# Shaping a nanobody against a Kazal-like domain

The target is a Kazal-like domain-containing protein from Verrucomicrobiales; the sequence may be only one domain of it.

Target sequence: MCTREFRPVCGCDGRTYGNACEAAAAGVNVASQGACIVEKECRTKADCGDTDYCVFDNGCRGPGVCQARPRLCTRELNPVCGCDGRTYPNPCEAARAGVNVANRGACPQILVPRGAP

The site spans strands, loops and a little helix, mixing charged and hydrophobic side chains. All structures and binding effects here come from computation, not experiment.

Starting nanobody: QVQLVESGGGVVQTGDSLMLSCTVSGHIFSIYAAGWFRQTPRKQREFVAAIRWRGRSAIYGNSVKGRFTVSRDNAKNMVYLRMNSLKPEDTAVYFCAVDVGPYGILNSEDFYAYWGQGTQVTVSS

In silico complex, binder last:
């Protein structure tokens, strides 16, 4: 009987579970709080495995570290602007798409001036 | 409730070293990163340093790179800032902060959910 809360843990099997209860249901001890961090350094997504992406230390450019993309996200409404120019409902949804966050809040709208020379 | 308490601040001379500590306590479900920021009365808060809670990645503000080192002790839920070669320009209130999601920007205060009250560091000439 597990809640649906997203409080990720890293299992001793090296896999990220949505919460400690999910790890226990799989018969896996918790190695640490938080998602598993793949300690492989990266500069682009190509440096990471198929289910991972490069989480940049600063903004939209590496270097960074490979991290697994989340399988599930909460319904938190905390919009962010992705480095791909798209607005995501929350940082987790950007991460699910493999996209780093450029800034908090929705991406700026692009306005085309009327009457420009 | 998550609480952060800084310690180790004080008055030192130019060229001295100082180590700040930050204890993170309370209901901690996940920590992605810990950061240090500093504030003078007349300026916006400045990023000092941040470290990922897993792995060893650390980043530094340009004004402190090479002089300051951020570190952590996950077993004790502590974060440290070793400050070497202190200058009068380093005088500020230093805050520790934690980011609870792995998807934020390490040098942006907007992504840090929990903050301490700060500790004063004063560097005399």
């Amino acid at each position: 009987m597990c809640t649906r809360e997203f409080r990720p843990v890293c299992g001793c099997d090296g896999r990220t579970y949505g919460n400690a209860c999910e790890a226990a249901a799989a018969g896996v001890n918790v190695a640490s709080q938080g998602a598993c961090i793949v300690e492989k350094e990266c500069r682009t997504k190509a440096d990471c495995g198929d289910t991972d992406y490069c989480v940049f230390d600063n903004g939209c450019r590496g270097p960074g570290v490979c991290q697994a993309r989340p399988r599930l996200c909460t319904r938190e409404l905390n919009p962010v602007c992705g480095c791909d120019g798209r607005t995501y409902p929350n940082p987790c949804e950007a991460a699910r798409a493999g996209v780093n966050v450029a800034n908090r809040g929705a991406c700026p709208q692009i306005l085309v001036p009327r009457g420009a020379p | 409730q998550v609480q952060l308490v800084e310690s180790g601040g004080g008055v030192v001379q130019t060229g001295d070293s100082l180590m700040l500590s930050c204890t993170v306590s309370g209901h901690i479900f996940s920590i992605y990163a810990a950061g240090w920021f500093r504030q003078t009365p007349r300026k916006q808060r400045e990023f000092v340093a941040a470290i990922r809670w897993r792995g060893r990645s650390a980043i530094y503000g340009n004004s402190v790179k090479g002089r300051f080192t951020v570190s952590r002790d996950n077993a004790k839920n502590m974060v440290y800032l070793r400050m070497n070669s202190l200058k009068p320009e380093d005088t500020a209130v230093y805050f520790c902060a934690v980011d609870v999601g792995p998807y934020g920007i390490l040098n942006s205060e907007d992504f840090y959910a929990y903050w301490g009250q700060g500790t004063q560091v004063t560097v005399s000439s």

Numbering runs sequentially along each chain, not by an antibody scheme. Residues are the binder's unless marked as the target's. The starting design, our first running best, engages mainly through its CDR2 and CDR3 loops.

## 1. Positions 52, 55, 59 and 111

Is Arg52→Leu, Gly55→Leu, Ile59→Val and Phe111→His predicted to improve binding?

Result: No, it makes predicted binding worse, with no reliable pose. Arg52 forms a salt bridge with target Asp57 and a hydrogen bond to the backbone of target Val55. Leucine can do neither, though the other mutations may also contribute.

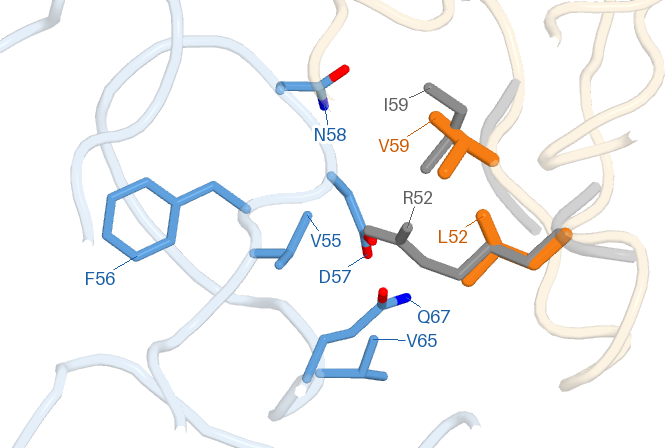
Arg52→Leu and Ile59→Val on the earlier pose near target Val55, Asp57 and Val65, with old side chains gray, new ones orange and target residues blue. Each close-up shows one of several predicted models, with close polar atoms joined by dashes; a bond that most other predictions lack is treated as absent in the text.

## 2. Positions 29, 52, 55 and 105

How does Phe29→Met, Arg52→Glu, Gly55→Leu and Ile105→Tyr change predicted binding?

Result: It erodes it, leaving the placement uncertain. Glutamate plausibly repels target Asp57, and tyrosine may be too bulky where Ile105 rests on target Val101 and Ala102.

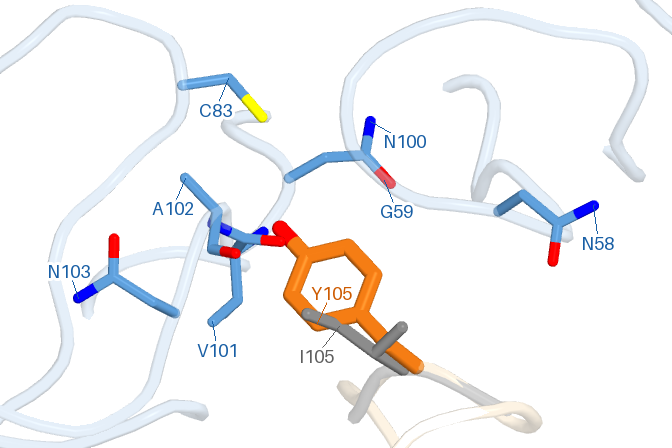
Ile105→Tyr on the earlier pose, near target Val101 and Ala102.

## 3. Positions 29, 54, 103 and 110

Any predicted binding penalty from Phe29→Met, Arg54→Tyr, Tyr103→Phe and Asp110→Glu?

Result: Yes, a penalty, and no dependable complex emerges. Tyrosine may fail to reproduce Arg54's hydrogen bond to the backbone of target Gln33. The other mutations are conservative, but all alter contacting residues.

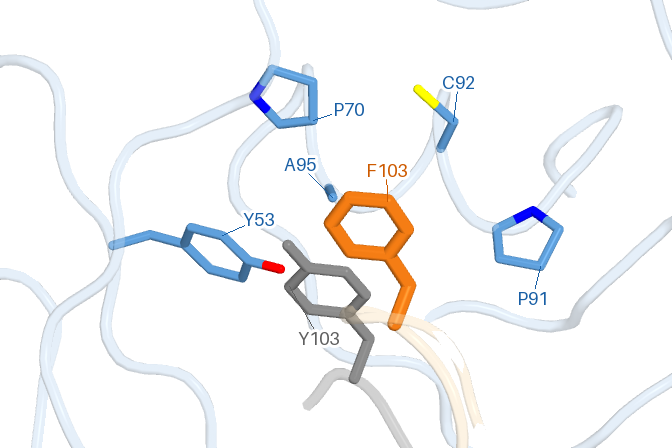
Tyr103→Phe beside target Pro70, Pro91, Cys92 and Ala95.

## 4. Positions 52 and 57

Say whether Arg52→Leu with Ser57→Asn raises predicted binding.

Result: It doesn't; it lowers it, and the pose is unresolved. Ser57 only grazes target Asp57 and Val65, so losing Arg52's charge and hydrogen bonding is the likelier cause.

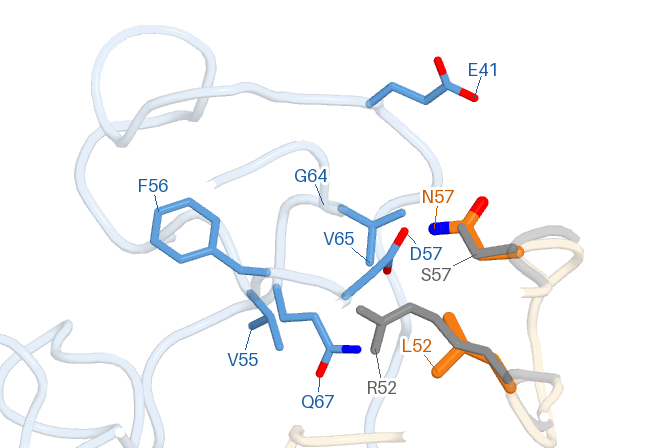
Arg52→Leu and Ser57→Asn on the earlier pose, near target Asp57 and Val65.

## 5. Positions 32 and 103

Is Tyr32→Ser with Tyr103→Phe expected to improve binding?

Result: No, predicted binding worsens, with no trustworthy placement. Tyr32 has no lasting target contact, and phenylalanine keeps the ring that Tyr103 lays against target Pro70, Pro91, Cys92 and Ala95. These contacts don't explain the loss.

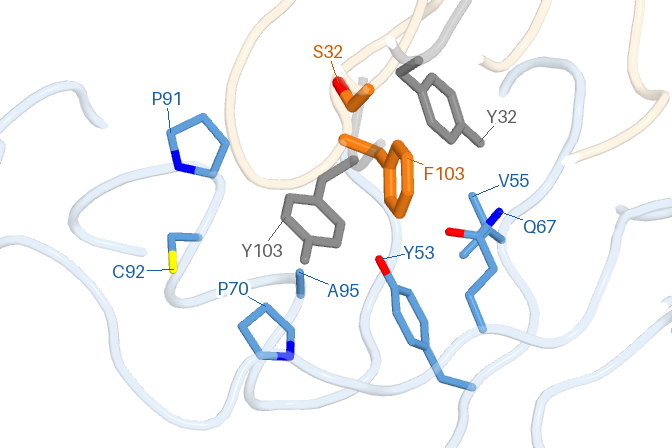
Tyr103→Phe and Tyr32→Ser, with target Pro70, Pro91 and Cys92.

## 6. Positions 55, 57, 99 and 102

Explain how Gly55→Val, Ser57→Arg, Asp99→Leu and Pro102→Tyr changes modelled binding.

Result: It boosts it, and all four mutations enter the running best. In a shifted pose, marginal positions become real contacts. Arg57 forms salt bridges with target Glu41 and Asp57, Val55 leans on target Ile37 and Glu39, and Tyr102 meets target Cys92. Leu99 makes no stable contact. Charge pairing and added packing probably help, but the credit cannot be divided.

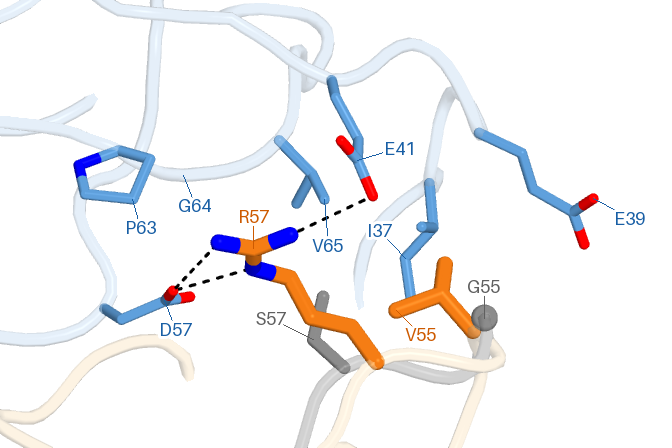
Ser57→Arg and Gly55→Val near target Ile37, Glu39, Glu41 and Asp57.

## 7. Positions 30 and 54

Is a binding penalty predicted for Ser30→Gly with Arg54→Ile?

Result: Yes. Isoleucine still touches target Ile37 but loses arginine's hydrogen bond to the backbone of target Gln33, and Asn107 lets go of target Asn58. New packing, including Phe29 on target Gln33, apparently fails to compensate. Gly30 only brushes the target.

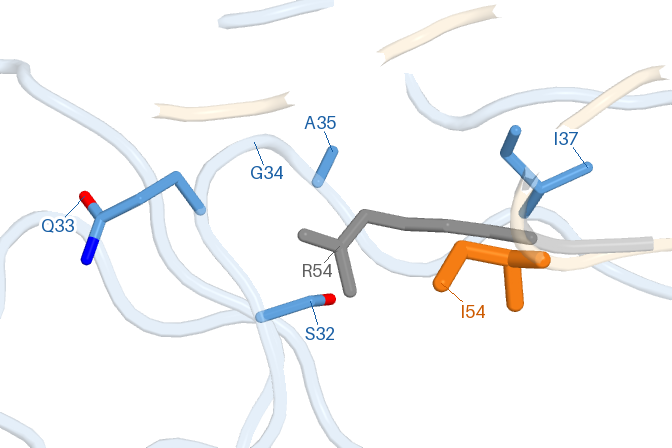
Arg54→Ile beside target Gln33, Gly34 and Ile37.

## 8. Positions 59, 101, 106 and 107

Say whether Ile59→Lys, Gly101→Arg, Leu106→Ile and Asn107→Ser raises computed binding.

Result: It doesn't; it lowers it, without a convincing pose. Leu106 pairs backbone to backbone with target Asp57, and Asn107 holds target Asn58. Branching next to the backbone at 106, or losing glycine's flexibility at 101, might disturb this stretch.

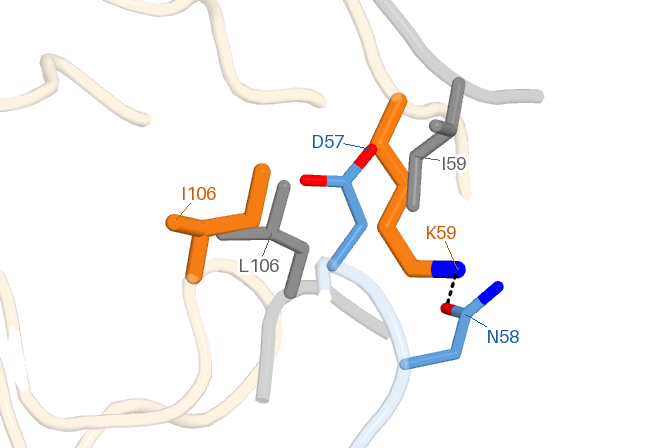
Leu106→Ile and Ile59→Lys near target Asp57 and Asn58.

## 9. Positions 30, 52, 54 and 106

Does Ser30→Arg, Arg52→Ser, Arg54→Gly and Leu106→Trp improve predicted binding?

Result: No, it makes it far worse, and no clear pose remains. Serine and glycine lack the reach of the arginines that hold target Asp57 and Gln33, while tryptophan may crowd the backbone pairing at 106.

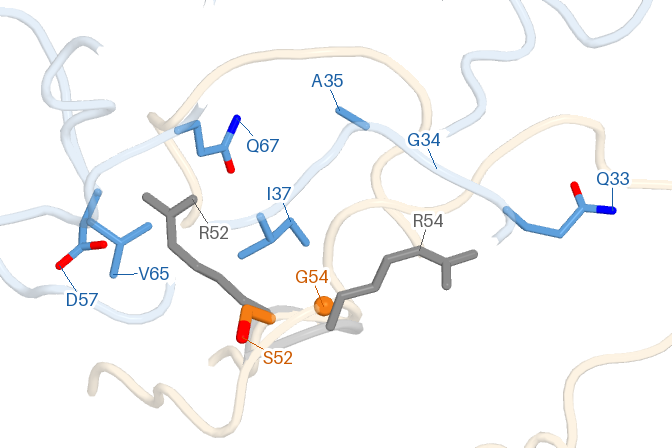
Arg54→Gly and Arg52→Ser on the earlier pose, near target Gln33, Ile37 and Asp57.

## 10. Positions 29, 103, 105 and 110

How does Phe29→Ser, Tyr103→Phe, Ile105→Gly and Asp110→Glu affect expected binding?

Result: It erodes it. The pose moves, with Phe103 against target Pro91 and Val101. Gly105 gains a backbone hydrogen bond with target Asp57 but gives up isoleucine's packing on target Asn58, Gly59 and Ala102. Position 110 loses its backbone bond to target Arg104. These losses plausibly dominate, as position 29 stays out of steady contact.

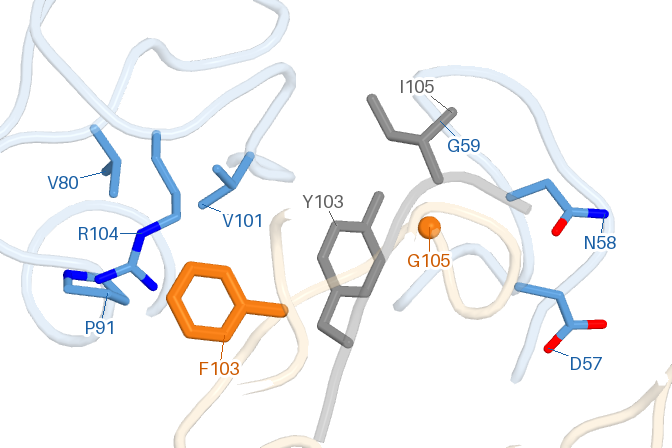
Tyr103→Phe and Ile105→Gly among target Asp57, Asn58, Pro91 and Val101.

## 11. Positions 54 and 111

Any modelled binding penalty from Arg54→Trp with Phe111→Ile?

Result: Yes, a penalty, and the docking is uncertain. A rigid tryptophan may be unable to follow arginine to target Gln33, while isoleucine offers less surface than Phe111 lays on target Val101 and Arg104.

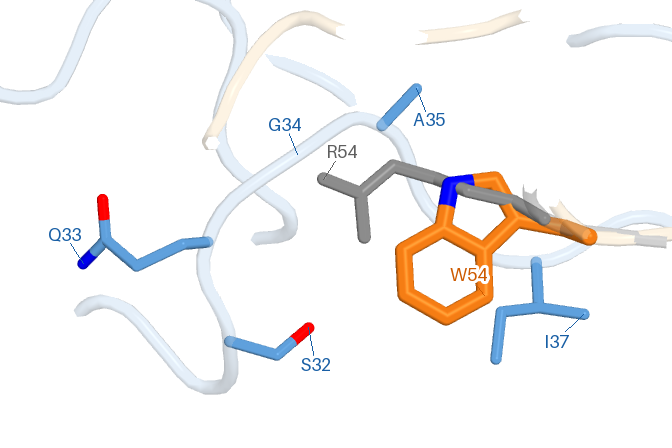
Arg54→Trp near target Gln33, Gly34 and Ile37.

## 12. Positions 30, 52, 57 and 103

Say whether Ser30→Ala, Arg52→Asp, Arg57→Gly and Tyr103→Asp raises predicted binding.

Result: It doesn't; it lowers it sharply, leaving no credible pose. The arginines paired with target Asp57 and Glu41 vanish, and an acid takes the place of one. Another acid replaces the ring lying on target Val55 and Val101, probably a poor match for hydrophobic surface.

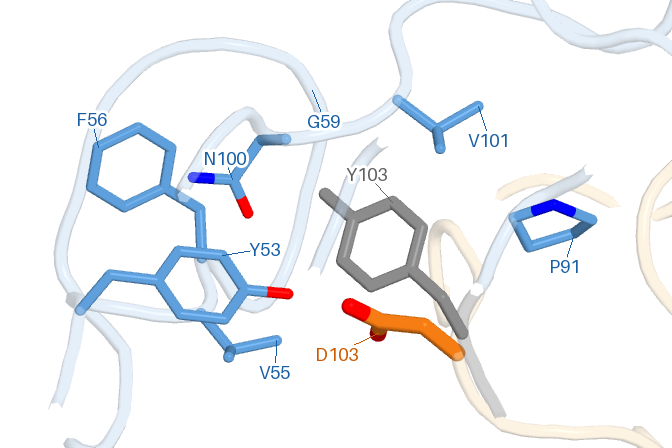
Tyr103→Asp on the earlier pose, near target Val55, Pro91 and Val101.

## 13. Positions 30 and 100

Is Ser30→Asn with Val100→Glu predicted to improve binding?

Result: Yes, greatly, and this variant becomes the running best. Neither position touches the target steadily, before or after. The pose shifts: Tyr103 gains target Val80, and Arg52 leaves target Val55, Asp57 and Val65 to hydrogen-bond with target Gln67. These contacts don't explain so large a gain; altered loop shape is one possibility.

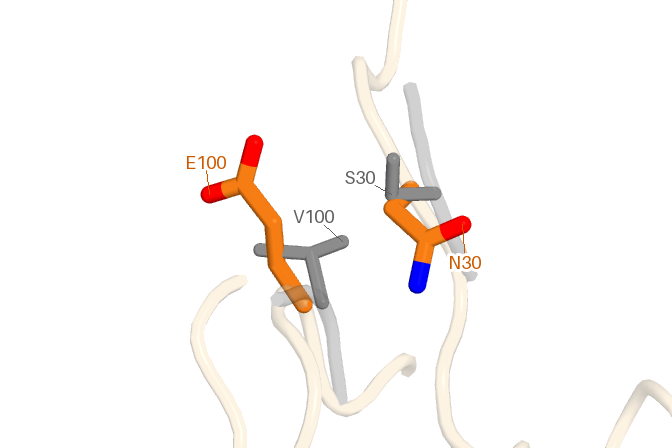
Ser30→Asn and Val100→Glu, with the old binder laid onto the new pose and no target residue close enough to draw.

## 14. Positions 111 and 113

Explain how Phe111→Leu with Ala113→Gly changes predicted binding.

Result: It erodes it severely. Position 111 still packs against target Arg104 but loses its backbone hydrogen bond there, and Gly113 makes no lasting contact. Ile59 releases target Asp57, and Ile105 releases target Asn58 and Gly59. Although Phe29 and Arg54 gain contacts, this suggests a loosened grip on the center of the site.

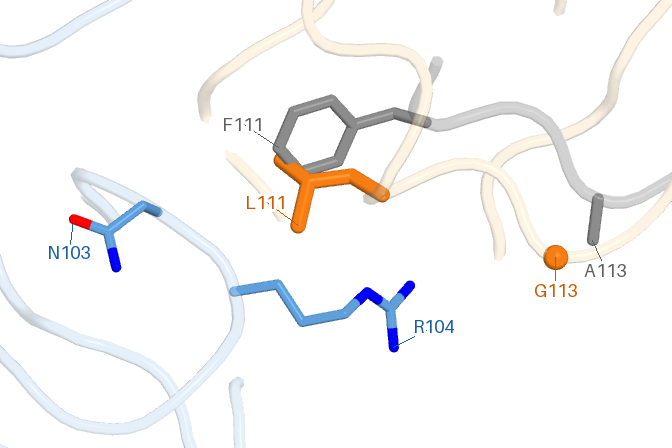
Phe111→Leu and Ala113→Gly near target Asn103 and Arg104.

## 15. Positions 30, 55, 106 and 110

Any expected binding penalty from Asn30→Ser, Val55→Gly, Leu106→Ser and Asp110→Glu?

Result: Yes, a large one, with no settled placement. Glycine removes Val55's packing on target Glu39, and serine removes the leucine side chain covering target Asp57. Both could matter, as could undoing Asn30.

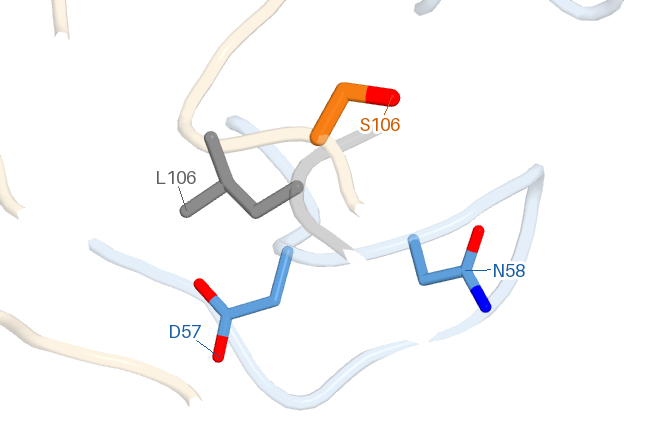
Leu106→Ser beside target Asp57 and Asn58.

## 16. Positions 32, 59, 111 and 113

Say whether Tyr32→Ser, Ile59→Arg, Phe111→Leu and Ala113→Gly raises modelled binding.

Result: It does, and all four join the running best. The pose shifts, Arg59 adds a salt bridge to target Asp57, and Arg52 regains its own. Leu111 lies on target Val101 and Asn103, keeping the backbone bond to target Arg104. Leu106 and Asn107 lose hydrogen bonds to target Asn58.

Variant 14 differs only at 32 and 59, so those two mutations together turn a large predicted loss into a gain. Arg59 is the likelier contributor, since Ser32 has no steady contact, but they are not tested separately.

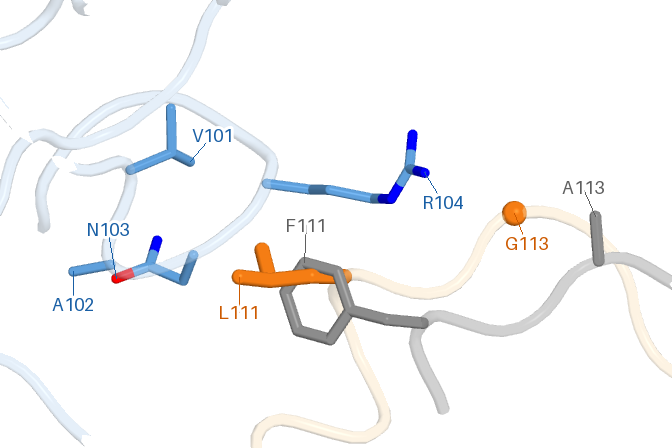
Phe111→Leu and Ala113→Gly near target Val101, Asn103 and Arg104.

## 17. Positions 57, 100, 102 and 111

Does Arg57→Lys, Glu100→Gln, Tyr102→Val and Leu111→Asn improve computed binding?

Result: No, it makes it far worse, and the pose is in doubt. Lysine keeps the charge but lacks the broad head with which Arg57 reaches target Glu41, Asp57 and the Gly64 backbone. Valine is probably too small for Tyr102's patch, now target Pro70, Pro91, Cys92 and Ala95. Asparagine also puts a polar group by target Val101.

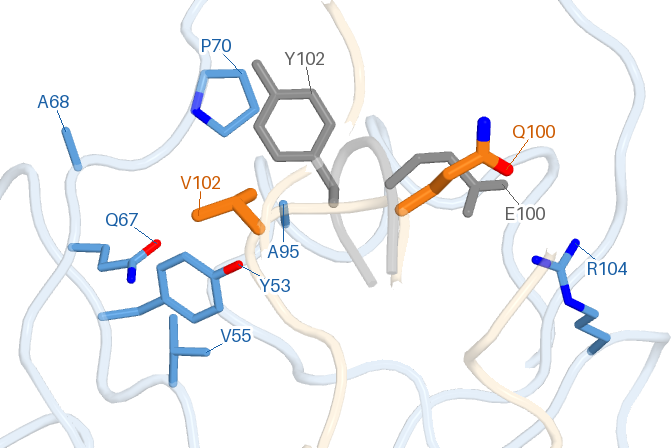
Tyr102→Val and Glu100→Gln on the earlier pose, near target Pro70, Ala95 and Arg104.

## What this target wants

Variant 16 is the overall best, carrying the mutations of variants 6, 13 and 16. It is predicted to bind far better than the start, with a confidently modelled interface.

Final sequence: QVQLVESGGGVVQTGDSLMLSCTVSGHIFNISAAGWFRQTPRKQREFVAAIRWRVRRARYGNSVKGRFTVSRDNAKNMVYLRMNSLKPEDTAVYFCAVLEGYYGILNSEDLYGYWGQGTQVTVSS

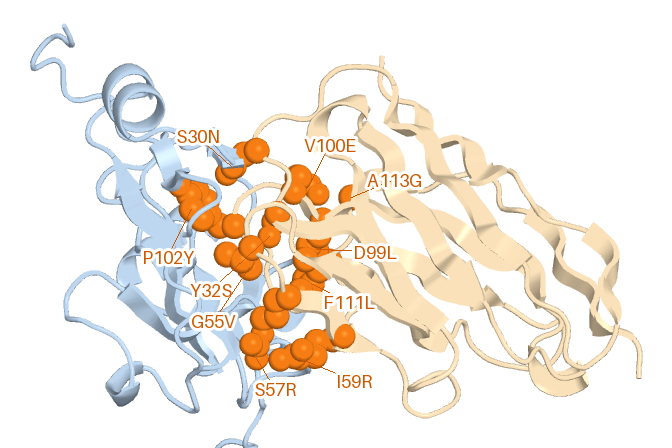
The final complex, with the target pale blue, the binder pale orange and side chains that differ from the start as orange spheres.

The predictions favor an arginine-rich CDR2. Arg52, Arg57 and Arg59 converge on target Asp57, Arg57 also pairs with target Glu41, and Arg54 reaches the backbone of target Gln33. Beside them, the compact Val55 packs against target Ile37.

In CDR3 they favor tyrosines at 102 and 103. Tyr102 covers the hydrophobic patch around target Pro91 and Cys92, while Tyr103 lies on target Val80 and Val101 and hydrogen-bonds to target Asn78 and Arg104. Ile105, Leu106 and Asn107 follow the target loop from Asp57 to Cys60, and the backbones of Asp110 and Leu111 hold target Arg104. Asn30 and Glu100 are worth keeping together despite little direct contact.

The predictions discourage replacing Arg52, Arg54 or Arg57, removing Tyr103's hydroxyl, shrinking 102, 105 or 106, and adopting Leu111 with Gly113 without Ser32 and Arg59. Because every variant changes several residues, this advice rests on combinations rather than isolated mutations.